# Reading the interface between a nanobody and HutX

The starting design is a 112-residue nanobody (VHH) modelled against HutX, a bacterial cytosolic carrier protein in heme utilization. The structures and effects described here come from a structural model and have not been checked by experiment.

Target: MTHAHTATARDLARIALADDPGGILEATATRHGLSLQDTVECLPADMWTRISGTHFVDVMSDVSEWGSVTVISHTKDAILEFEGPVPAGKLGHGFYNLGGGGGLSGHLRADNCKAIVFLRRPFMGKETLSVQFFNGDGEAMFKIFVGRDEDRKLKTDQVERFTRLETRFPETGSAH

Starting nanobody: EVQLVESGGGLVQAGGSLRLSCVASGITIRNRLMAWYRQPPGNERDWVATIFQSSTYYADSVKGRFTVSRDNAKNTLYLQMNSLEPEDTATYYCWDKRSDIWGQGTLVTVSS

This is the structural model for those sequences.
């Protein structure tokens, strides 16, 4: 039941997302009974790259050098957005611990991250590039979006960093 | 099944221009995410440019000098390289993300 049901749901999601890759993915996931990660991985294969969550610290360290980005935490109860730099963090007490000097701070359960997905897709008519962190249930822990300049275009230095980071580690799966 | 064949490399003086071609077979390149990478002698492969749907992106080191494009009718990806510098000396590879296939590479040597 579960595997056969999930495969059928993925087929329908793939058809829908091939037709409209720019919708609200959380709504698509709910409509098809899929995790958010499964839904992202139903997008055309050109739009995403998955690596192991074991690279969490290396990815966060790289992102800490990008400058101002947008960090999104999207739960069923809240969508919180922070625009600014992600500070370098340190492991301790079961967390990756951010900041301490002002700006974004917090504690992230790095060991809960099972997959990291680099995602390139349209949203509201504009190209978006994001790094999405998924737990073992395929739920987004948080997302980091490449920032935009004063002309509302993707920051080209961050696109370069995204592209280099996307290919730095072994890919852990294929849409095909 | 999928094959990518680069051509157009050669020896050029600094300040010169070259156009690289990547002819694809076994796929139709329209709208696909494809990229150019280069490997300088003795160094790791390094990203140069990406084309995806109607968008193009460039490494800072080549922005304004290089242009990636494709001709869907000829099923060919291009890299126009202008104002070449000795630091551009490398073997240039094309790559198709969906198939994860690389071409054999074409050598570009820029003399000072």
């Amino acid at each position: 039941m579960t595997h056969a049901h999930t495969a059928t749901a993925r087929d329908l999601a793939r058809i829908a997302l091939a037709d409209d890759p720019g919708g609200i993915l959380e709504a698509t996931a709910t409509r098809h009974g899929l995790s958010l990660q499964d839904t992202v991985e139903c997008l055309p294969a050109d739009m995403w790259t998955r690596i192991s969550g074991t690279h969490f610290v290396d990815v966060m360290s790289d992102v800490s050098e990008w400058g101002s980005v947008t960090v999104i935490s999207h739960t069923k109860d809240a969508i919180l957005e922070f625009e600014g730099p992600v500070p370098a963090g340190k492991l301790g007490h079961g967390f990756y611990n951010l900041g301490g000097g002002g700006g974004l701070s917090g504690h992230l359960r790095a060991d809960n991250c099972k997959a990291i997905v680099f995602l390139r897709r349209p949203f509201m008519g504009k190209e978006t590039l994001s790094v999405q962190f998924f737990n073992g249930d395929g739920e987004a822990m948080f997302k980091i979006f490449v920032g935009r300049d004063e002309d509302r275009k993707l920051k080209t230095d961050q696109v370069e960093r995204f592209t280099r980071l996307e290919t730095r580690f072994p890919e852990t799966g294929s849409a095909h | 099944e999928v094959q990518l064949v680069e051509s157009g490399g050669g020896l050029v003086q600094a300040g010169g221009s070259l156009r690289l071609s990547c002819v694809a077979s076994g796929i139709t390149i329209r709208n696909r995410l494809m990229a150019w990478y280069r490997q300088p002698p003795g160094n790791e492969r390094d990203w140069v440019a990406t084309i995806f749907q109607s968008s193009t992106y460039y490494a800072d080191s080549v922005k304004g000098r290089f242009t990636v494009s494709r001709d869907n009718a000829k099923n060919t990806l291009y890299l126009q390289m202008n104002s070449l510098e000795p630091e551009d000396t490398a073997t240039y590879y094309c790559w198709d993300k969906r198939s994860d296939i690389w071409g054999q590479g074409t050598l570009v040597t820029v003399s000072s």

Residues are numbered sequentially along each chain, without an antibody numbering scheme.

Binder residues from all three CDRs gather around the target's D46, which lies in a helix. L33 (CDR1) hydrogen bonds to it through the backbone and leans on target R120, while F52 (CDR2) rests on target D46 and M47. In CDR3, R98 forms a salt bridge with target D46, and K97 hydrogen bonds to target A45, W48 and T49.

Further along CDR2, S55 and Y57 hydrogen bond to target E127. The framework meets another helical stretch, with binder W47 against target E160 and T163, and the binder's own D46 paired with target R164.

Each mutant is compared with the parent sequence, meaning the best design up to that point. Mutations are always in the binder.

## 1. N31->S, S55->T, Y57->F and R98->N

Do these mutations make the predicted association less stable?

Result: Yes, far less stable. The model cannot place the mutant reliably. F57 lacks the hydroxyl that bonds to target E127, and N98 lacks the charge that pairs with target D46. Either loss could matter, but neither is separated from the changes at 31 and 55.

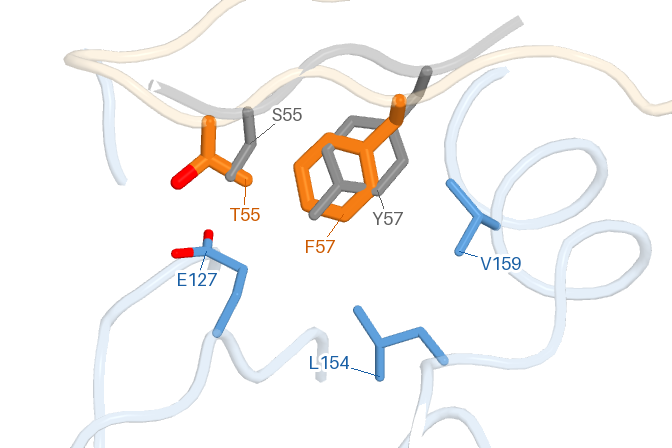
Y57->F and S55->T near target E127, L154 and V159, with old side chains in gray, new ones in orange and target residues in blue. In every panel, a dashed line is a polar contact in that particular model; the text counts only contacts that most of the models share.

## 2. Q53->R

Is predicted binding worse or better with this CDR2 mutation?

Result: Much worse. Q53 only grazes target M47, yet arginine leaves the model without a settled pose. So faint a contact does not explain the drop, though a long, charged side chain may fit poorly here.

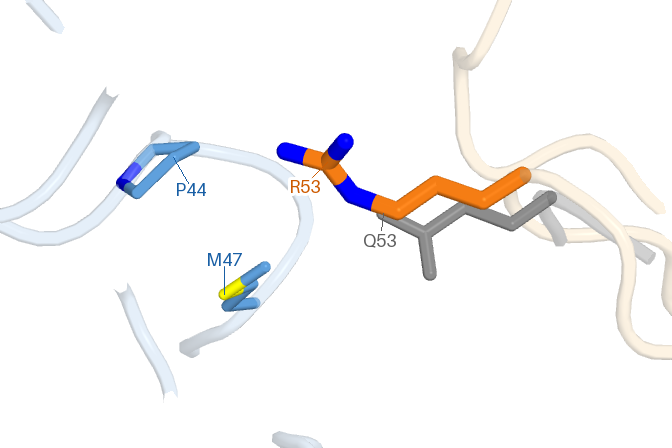
Q53->R beside target P44 and M47.

## 3. F52->L

Does this mutation raise, lower or preserve modelled binding?

Result: It lowers it sharply. Leucine stays against target D46 but trades M47 for R120. Binder L33 loses its contact with R120, and S55 and Y57 lose their hydrogen bonds to target E127. In this setting, the ring seems to help position its neighbours.

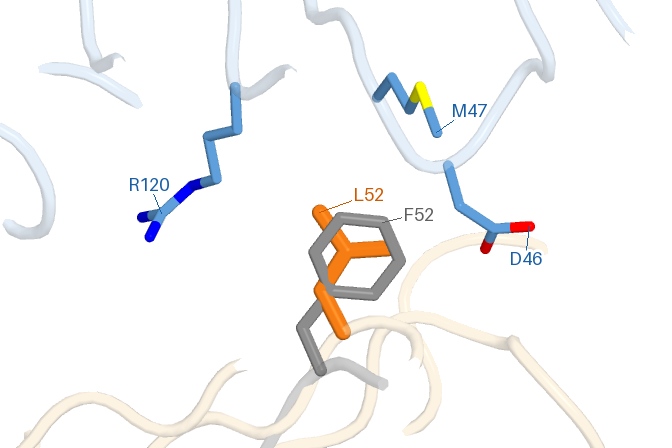
F52->L among target D46, M47 and R120.

## 4. Y57->R and A59->P

Do these CDR2 mutations destabilize the modelled complex?

Result: No, the predicted association becomes more stable. R57 replaces tyrosine's hydrogen bond to target E127 with a salt bridge and still lies against V159. P59 sits on target E160, which alanine hardly reached, although binder L33 slips off target R120. Charge pairing and a snugger, stiffer residue at 59 could both contribute. This mutant becomes the parent sequence.

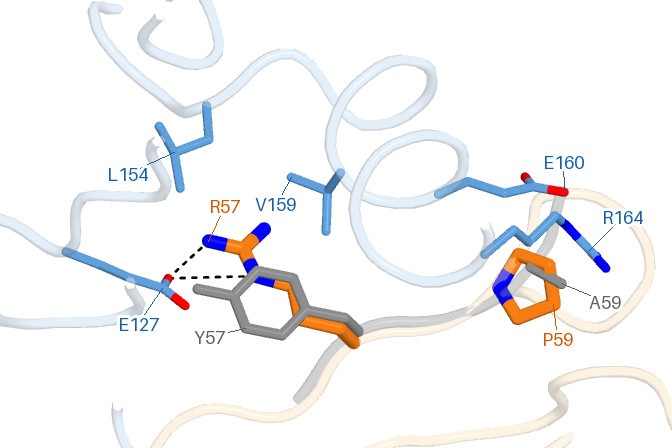
Y57->R and A59->P with target E127, L154, V159, E160 and R164.

## 5. K97->D and R98->L

Is binding expected to be worse or better with these CDR3 mutations?

Result: Far worse, with no dependable pose. In the parent sequence, both positive side chains lie against target D46, and K97 also bonds to target T49 and the W48 backbone. Removing both positive charges and putting an acid beside D46 plausibly upsets this patch.

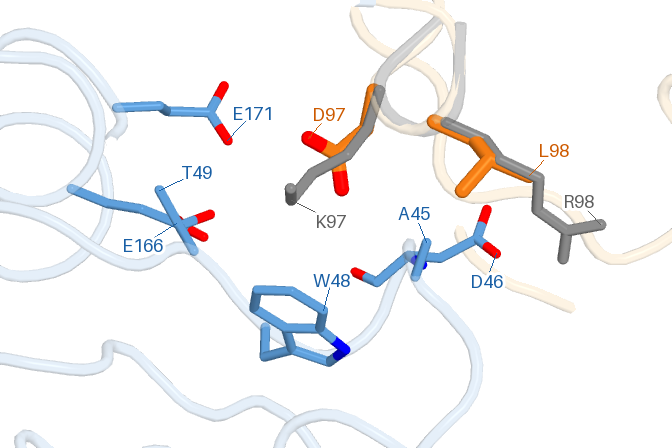
K97->D and R98->L overlaid on the parent's pose, near target A45, D46, W48 and T49.

## 6. L33->M, S55->G, R57->M and D100->V

Do these mutations raise, lower or preserve predicted binding?

Result: They lower it greatly, and the mutant's placement is uncertain. Glycine and methionine cannot supply the polar side-chain contacts that S55 and R57 make with target E127. That is a possible cause, but L33, on target D46, changes too, as does D100, which has no lasting target contact.

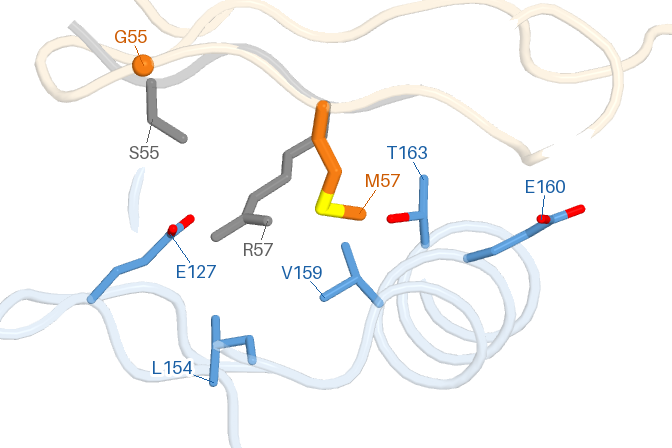
R57->M and S55->G overlaid on the parent's pose, near target E127, L154 and V159.

## 7. R32->N, F52->H, R98->Y and D100->L

Does this set make the computed association less stable?

Result: Yes, much less stable, with no trustworthy pose. Tyrosine gives up R98's salt bridge to target D46, and histidine puts a more polar ring where F52 meets target D46 and M47. R32 and D100 contribute little direct contact, so suspicion falls on 52 and 98 without singling out either.

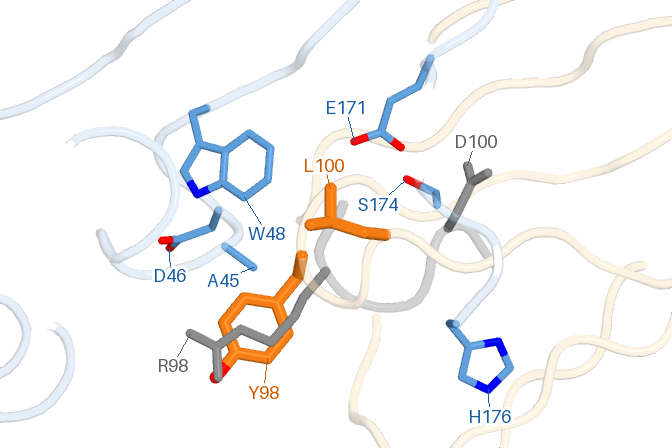
R98->Y and D100->L with target A45, D46, W48 and E171.

## 8. S55->T and P59->A

Is modelled binding worse or better with this pair?

Result: Much worse, and the model finds no convincing arrangement. Alanine removes the proline that rests on target E160. Threonine keeps a hydroxyl for target E127 but branches close to the backbone, which may be awkward here. S55->T also appears in mutant 1, again with other changes, so its own effect is unknown.

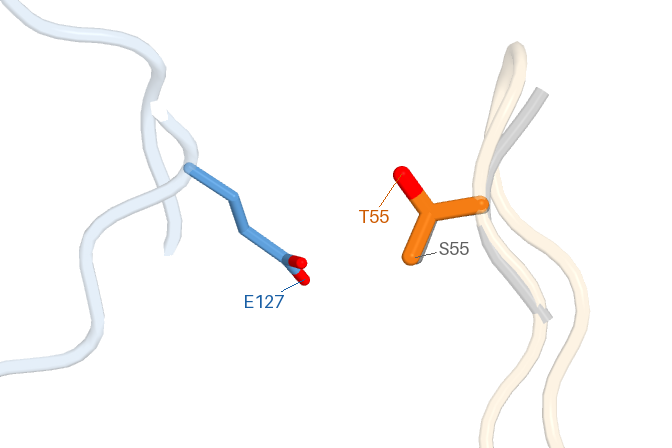
S55->T overlaid on the parent's pose, beside target E127.

## 9. S55->F

Does this mutation raise, lower or preserve expected binding?

Result: It raises it. Serine's hydrogen bond to target E127 gives way to a ring lying against K126 and E127, while binder F52 shifts from target D46 toward R120. Charged side chains have nonpolar stems, and covering these appears to be worth more than the lost bond. F55 joins the parent sequence.

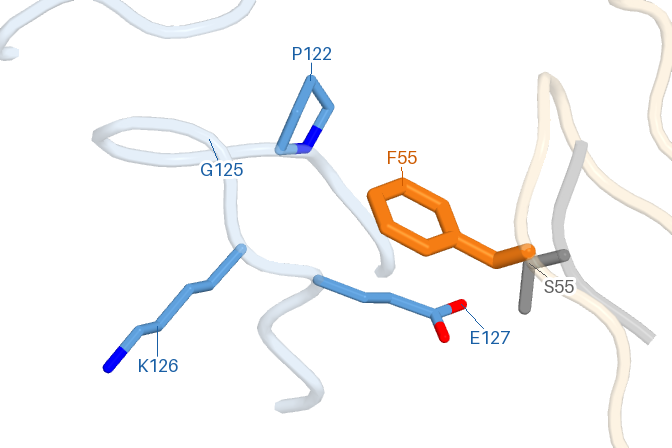
S55->F with target P122, G125, K126 and E127.

## 10. L33->D, F52->D, F55->K and P59->H

Do these mutations make the predicted association less stable?

Result: Yes, by a wide margin, and no clear pose emerges. All four replace nonpolar residues that rest on the target, including F52, which now covers target M47, R120 and P122. Lost packing is a likely cause, and D33 would also bring negative charge close to target D46.

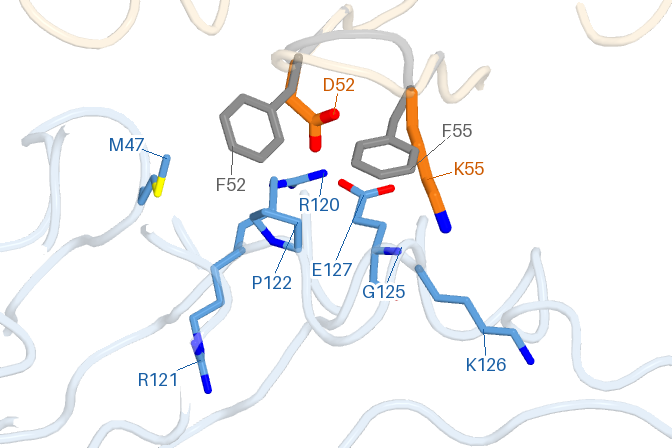
F52->D and F55->K overlaid on the parent's pose, near target M47, R120, P122, K126 and E127.

## 11. L33->I, T50->G, F55->Y and R57->K

Is computed binding worse or better with this set?

Result: Far worse, with the pose unresolved. Three of the swaps preserve chemical character while altering shape or reach, and T50 only brushes target R120. Glycine might loosen CDR2, or lysine might meet target E127 less well than arginine, but the contacts do not identify a cause.

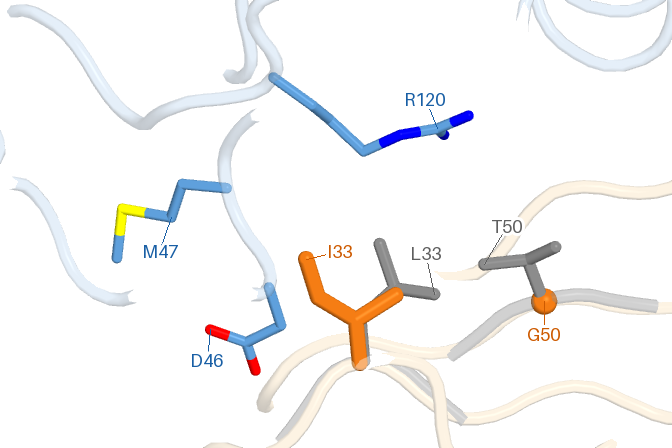
L33->I and T50->G overlaid on the parent's pose, near target D46, M47 and R120.

## 12. Q53->L

Does this mutation raise, lower or preserve predicted binding?

Result: It roughly preserves it. Glutamine skims target M47 and P122, whereas leucine settles against P122. The added nonpolar contact brings no clear gain, so the parent sequence keeps Q53.

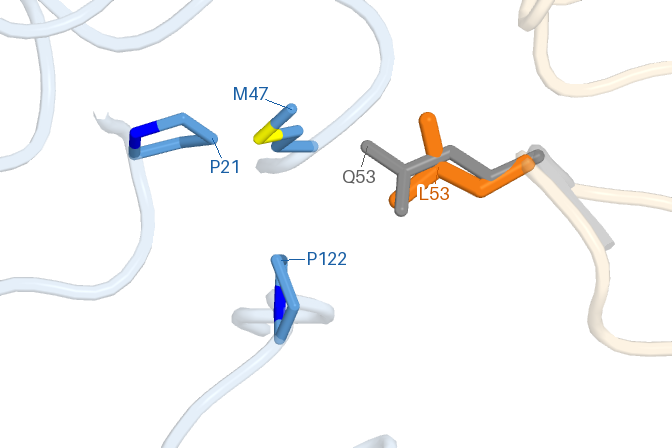
Q53->L with target P21, M47 and P122.

## 13. L33->F and R98->F

Do these mutations destabilize the modelled complex?

Result: Yes, severely; the model cannot dock the mutant with confidence. Both positions lie against target D46. Two bulky rings may crowd that aspartate, and neither offers the side-chain polar partner that R98 provides.

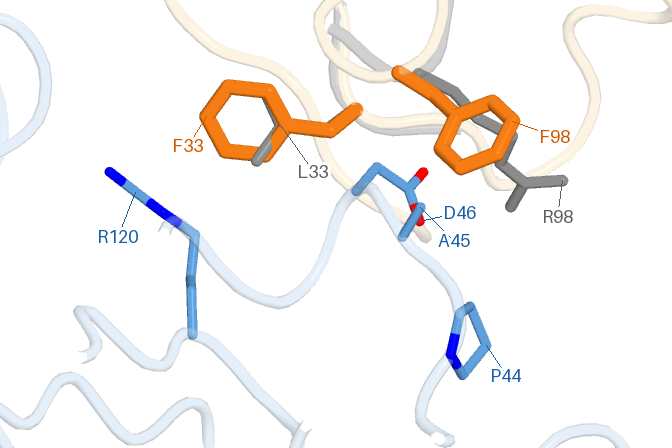
R98->F and L33->F overlaid on the parent's pose, near target P44, A45, D46 and R120.

## 14. F52->L

Is predicted binding worse or better with this mutation, now that the parent sequence carries F55, R57 and P59?

Result: Much worse, this time without a reliable pose. F52 spans target M47, R120 and P122, and the smaller leucine probably cannot fill that space while its neighbours stay unchanged.

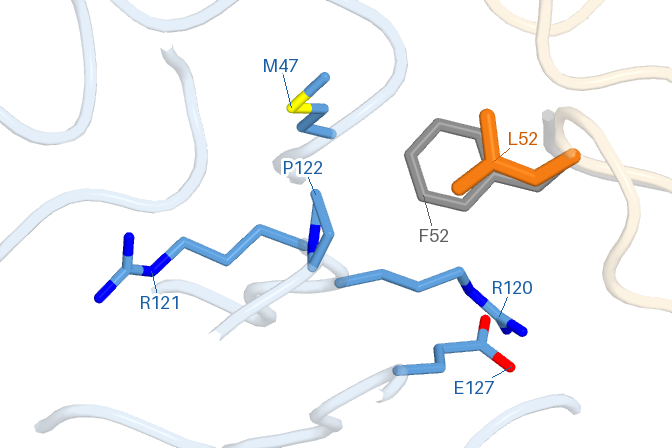
F52->L overlaid on the parent's pose, near target M47, R120, P122 and E127.

## 15. L33->R, F52->L, R57->Y and R98->N

Do these mutations raise, lower or preserve modelled binding?

Result: They raise it, and all four enter the parent sequence. R33 keeps leucine's backbone hydrogen bond to target D46, adds a bond to that residue's backbone and forms a salt bridge with target E166, despite lying near the positive R120. N98 exchanges a salt bridge for hydrogen bonds to the side chain and backbone of target D46, and also touches A45.

L52 rests on target D46 and R120, and the restored Y57 lies across target E127, L129 and V159. Binder D60 and K63 gain contact with target T156, while F55 loses target K126 and K97 loses its bond to target T49.

F52->L is strongly unfavorable alone in the predictions, so its presence here suggests that the surrounding changes accommodate it. No single mutation can take the credit.

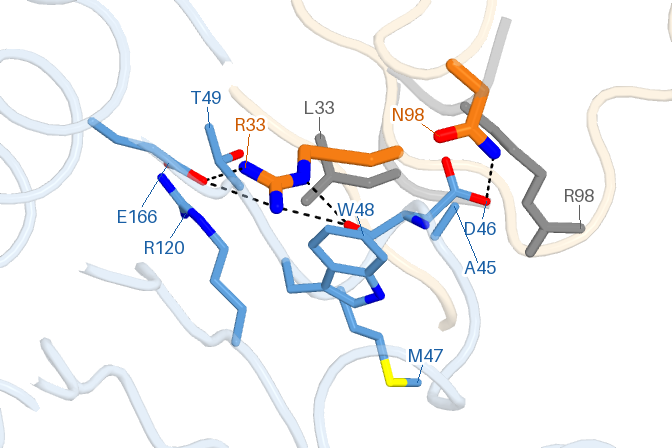
L33->R and R98->N with target A45, D46, R120 and E166.

## 16. R32->A, P59->N, N98->K and D100->E

Does this set make the computed association less stable?

Result: Yes, it becomes less stable. K98 only grazes target D46, A175 and H176, giving up asparagine's hydrogen bonds, and E100 sits near the like-charged target E171. N59 replaces packing on target E160 with a hydrogen bond, binder Q53 gains contact with target M47, and position 32 stays marginal. The lost bonds and the repulsion plausibly outweigh any gains.

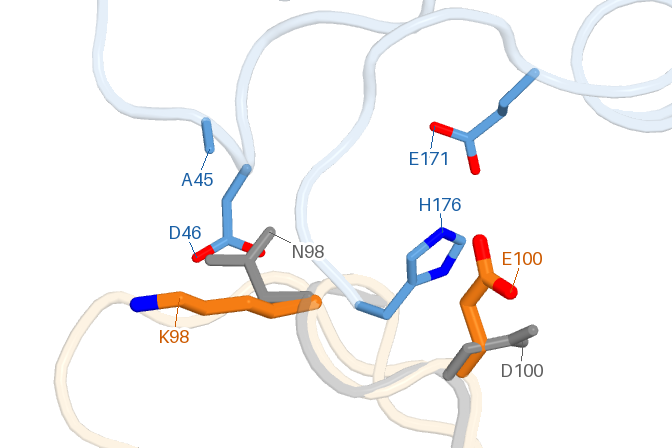
N98->K and D100->E with target A45, D46, E171 and H176.

## 17. R33->L and D100->Y

Is binding expected to be worse or better with this pair?

Result: Far worse. L33 still touches target D46 and bonds to it through the binder backbone, but the salt bridge to E166 and the bond to the D46 backbone disappear. Y100 gains packing and a hydrogen bond with target E171. The pattern suggests that R33 is important in this parent sequence, though a cost from Y100 cannot be excluded.

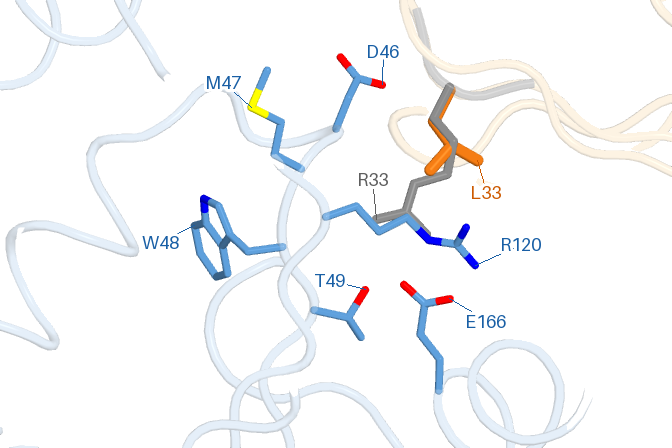
R33->L with target D46, R120 and E166.

## What HutX wants from a binder

The best design is mutant 15, which has a confidently modelled interface and is predicted to bind far better than the starting nanobody. It carries L33->R, F52->L, S55->F, A59->P and R98->N, with position 57 back at tyrosine.

Final nanobody: EVQLVESGGGLVQAGGSLRLSCVASGITIRNRRMAWYRQPPGNERDWVATILQSFTYYPDSVKGRFTVSRDNAKNTLYLQMNSLEPEDTATYYCWDKNSDIWGQGTLVTVSS

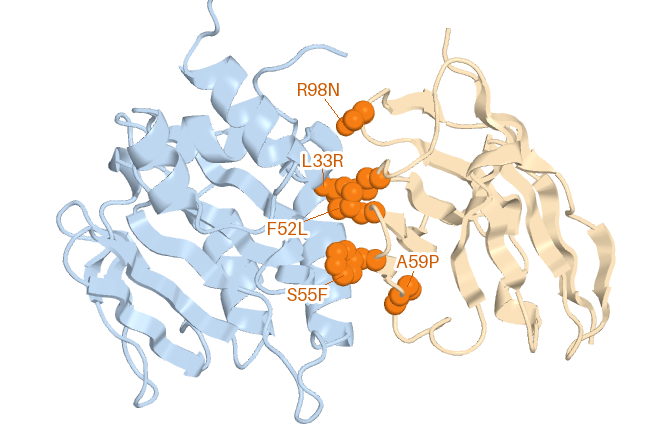
The final complex, with the target in pale blue, the binder in pale orange and side chains that differ from the start as orange spheres.

The predictions favor surrounding target D46 and its neighbouring backbone with hydrogen-bonding partners. Binder K97 and N98 serve this role, along with R33, which is long enough to pair with target E166 as well.

In CDR2 they favor packing: phenylalanine at 55 over target P122 and E127, proline at 59 against target E160, and a nonpolar residue at 52 against target R120. Leucine suits 52 only in the combination with R33, Y57 and N98. Position 57 takes arginine or tyrosine, depending on context, to span target E127 and V159. The framework contacts of binder D46 and W47 with target R164, E160 and T163 appear in both the starting and final designs, but are never tested by mutation.

The predictions disfavor arginine at 53 and leucine introduced alone at 52. Acids or paired aromatic rings beside target D46, and charged replacements for the rings at 52 and 55, also look best avoided, though that evidence comes from mutants with several changes at once.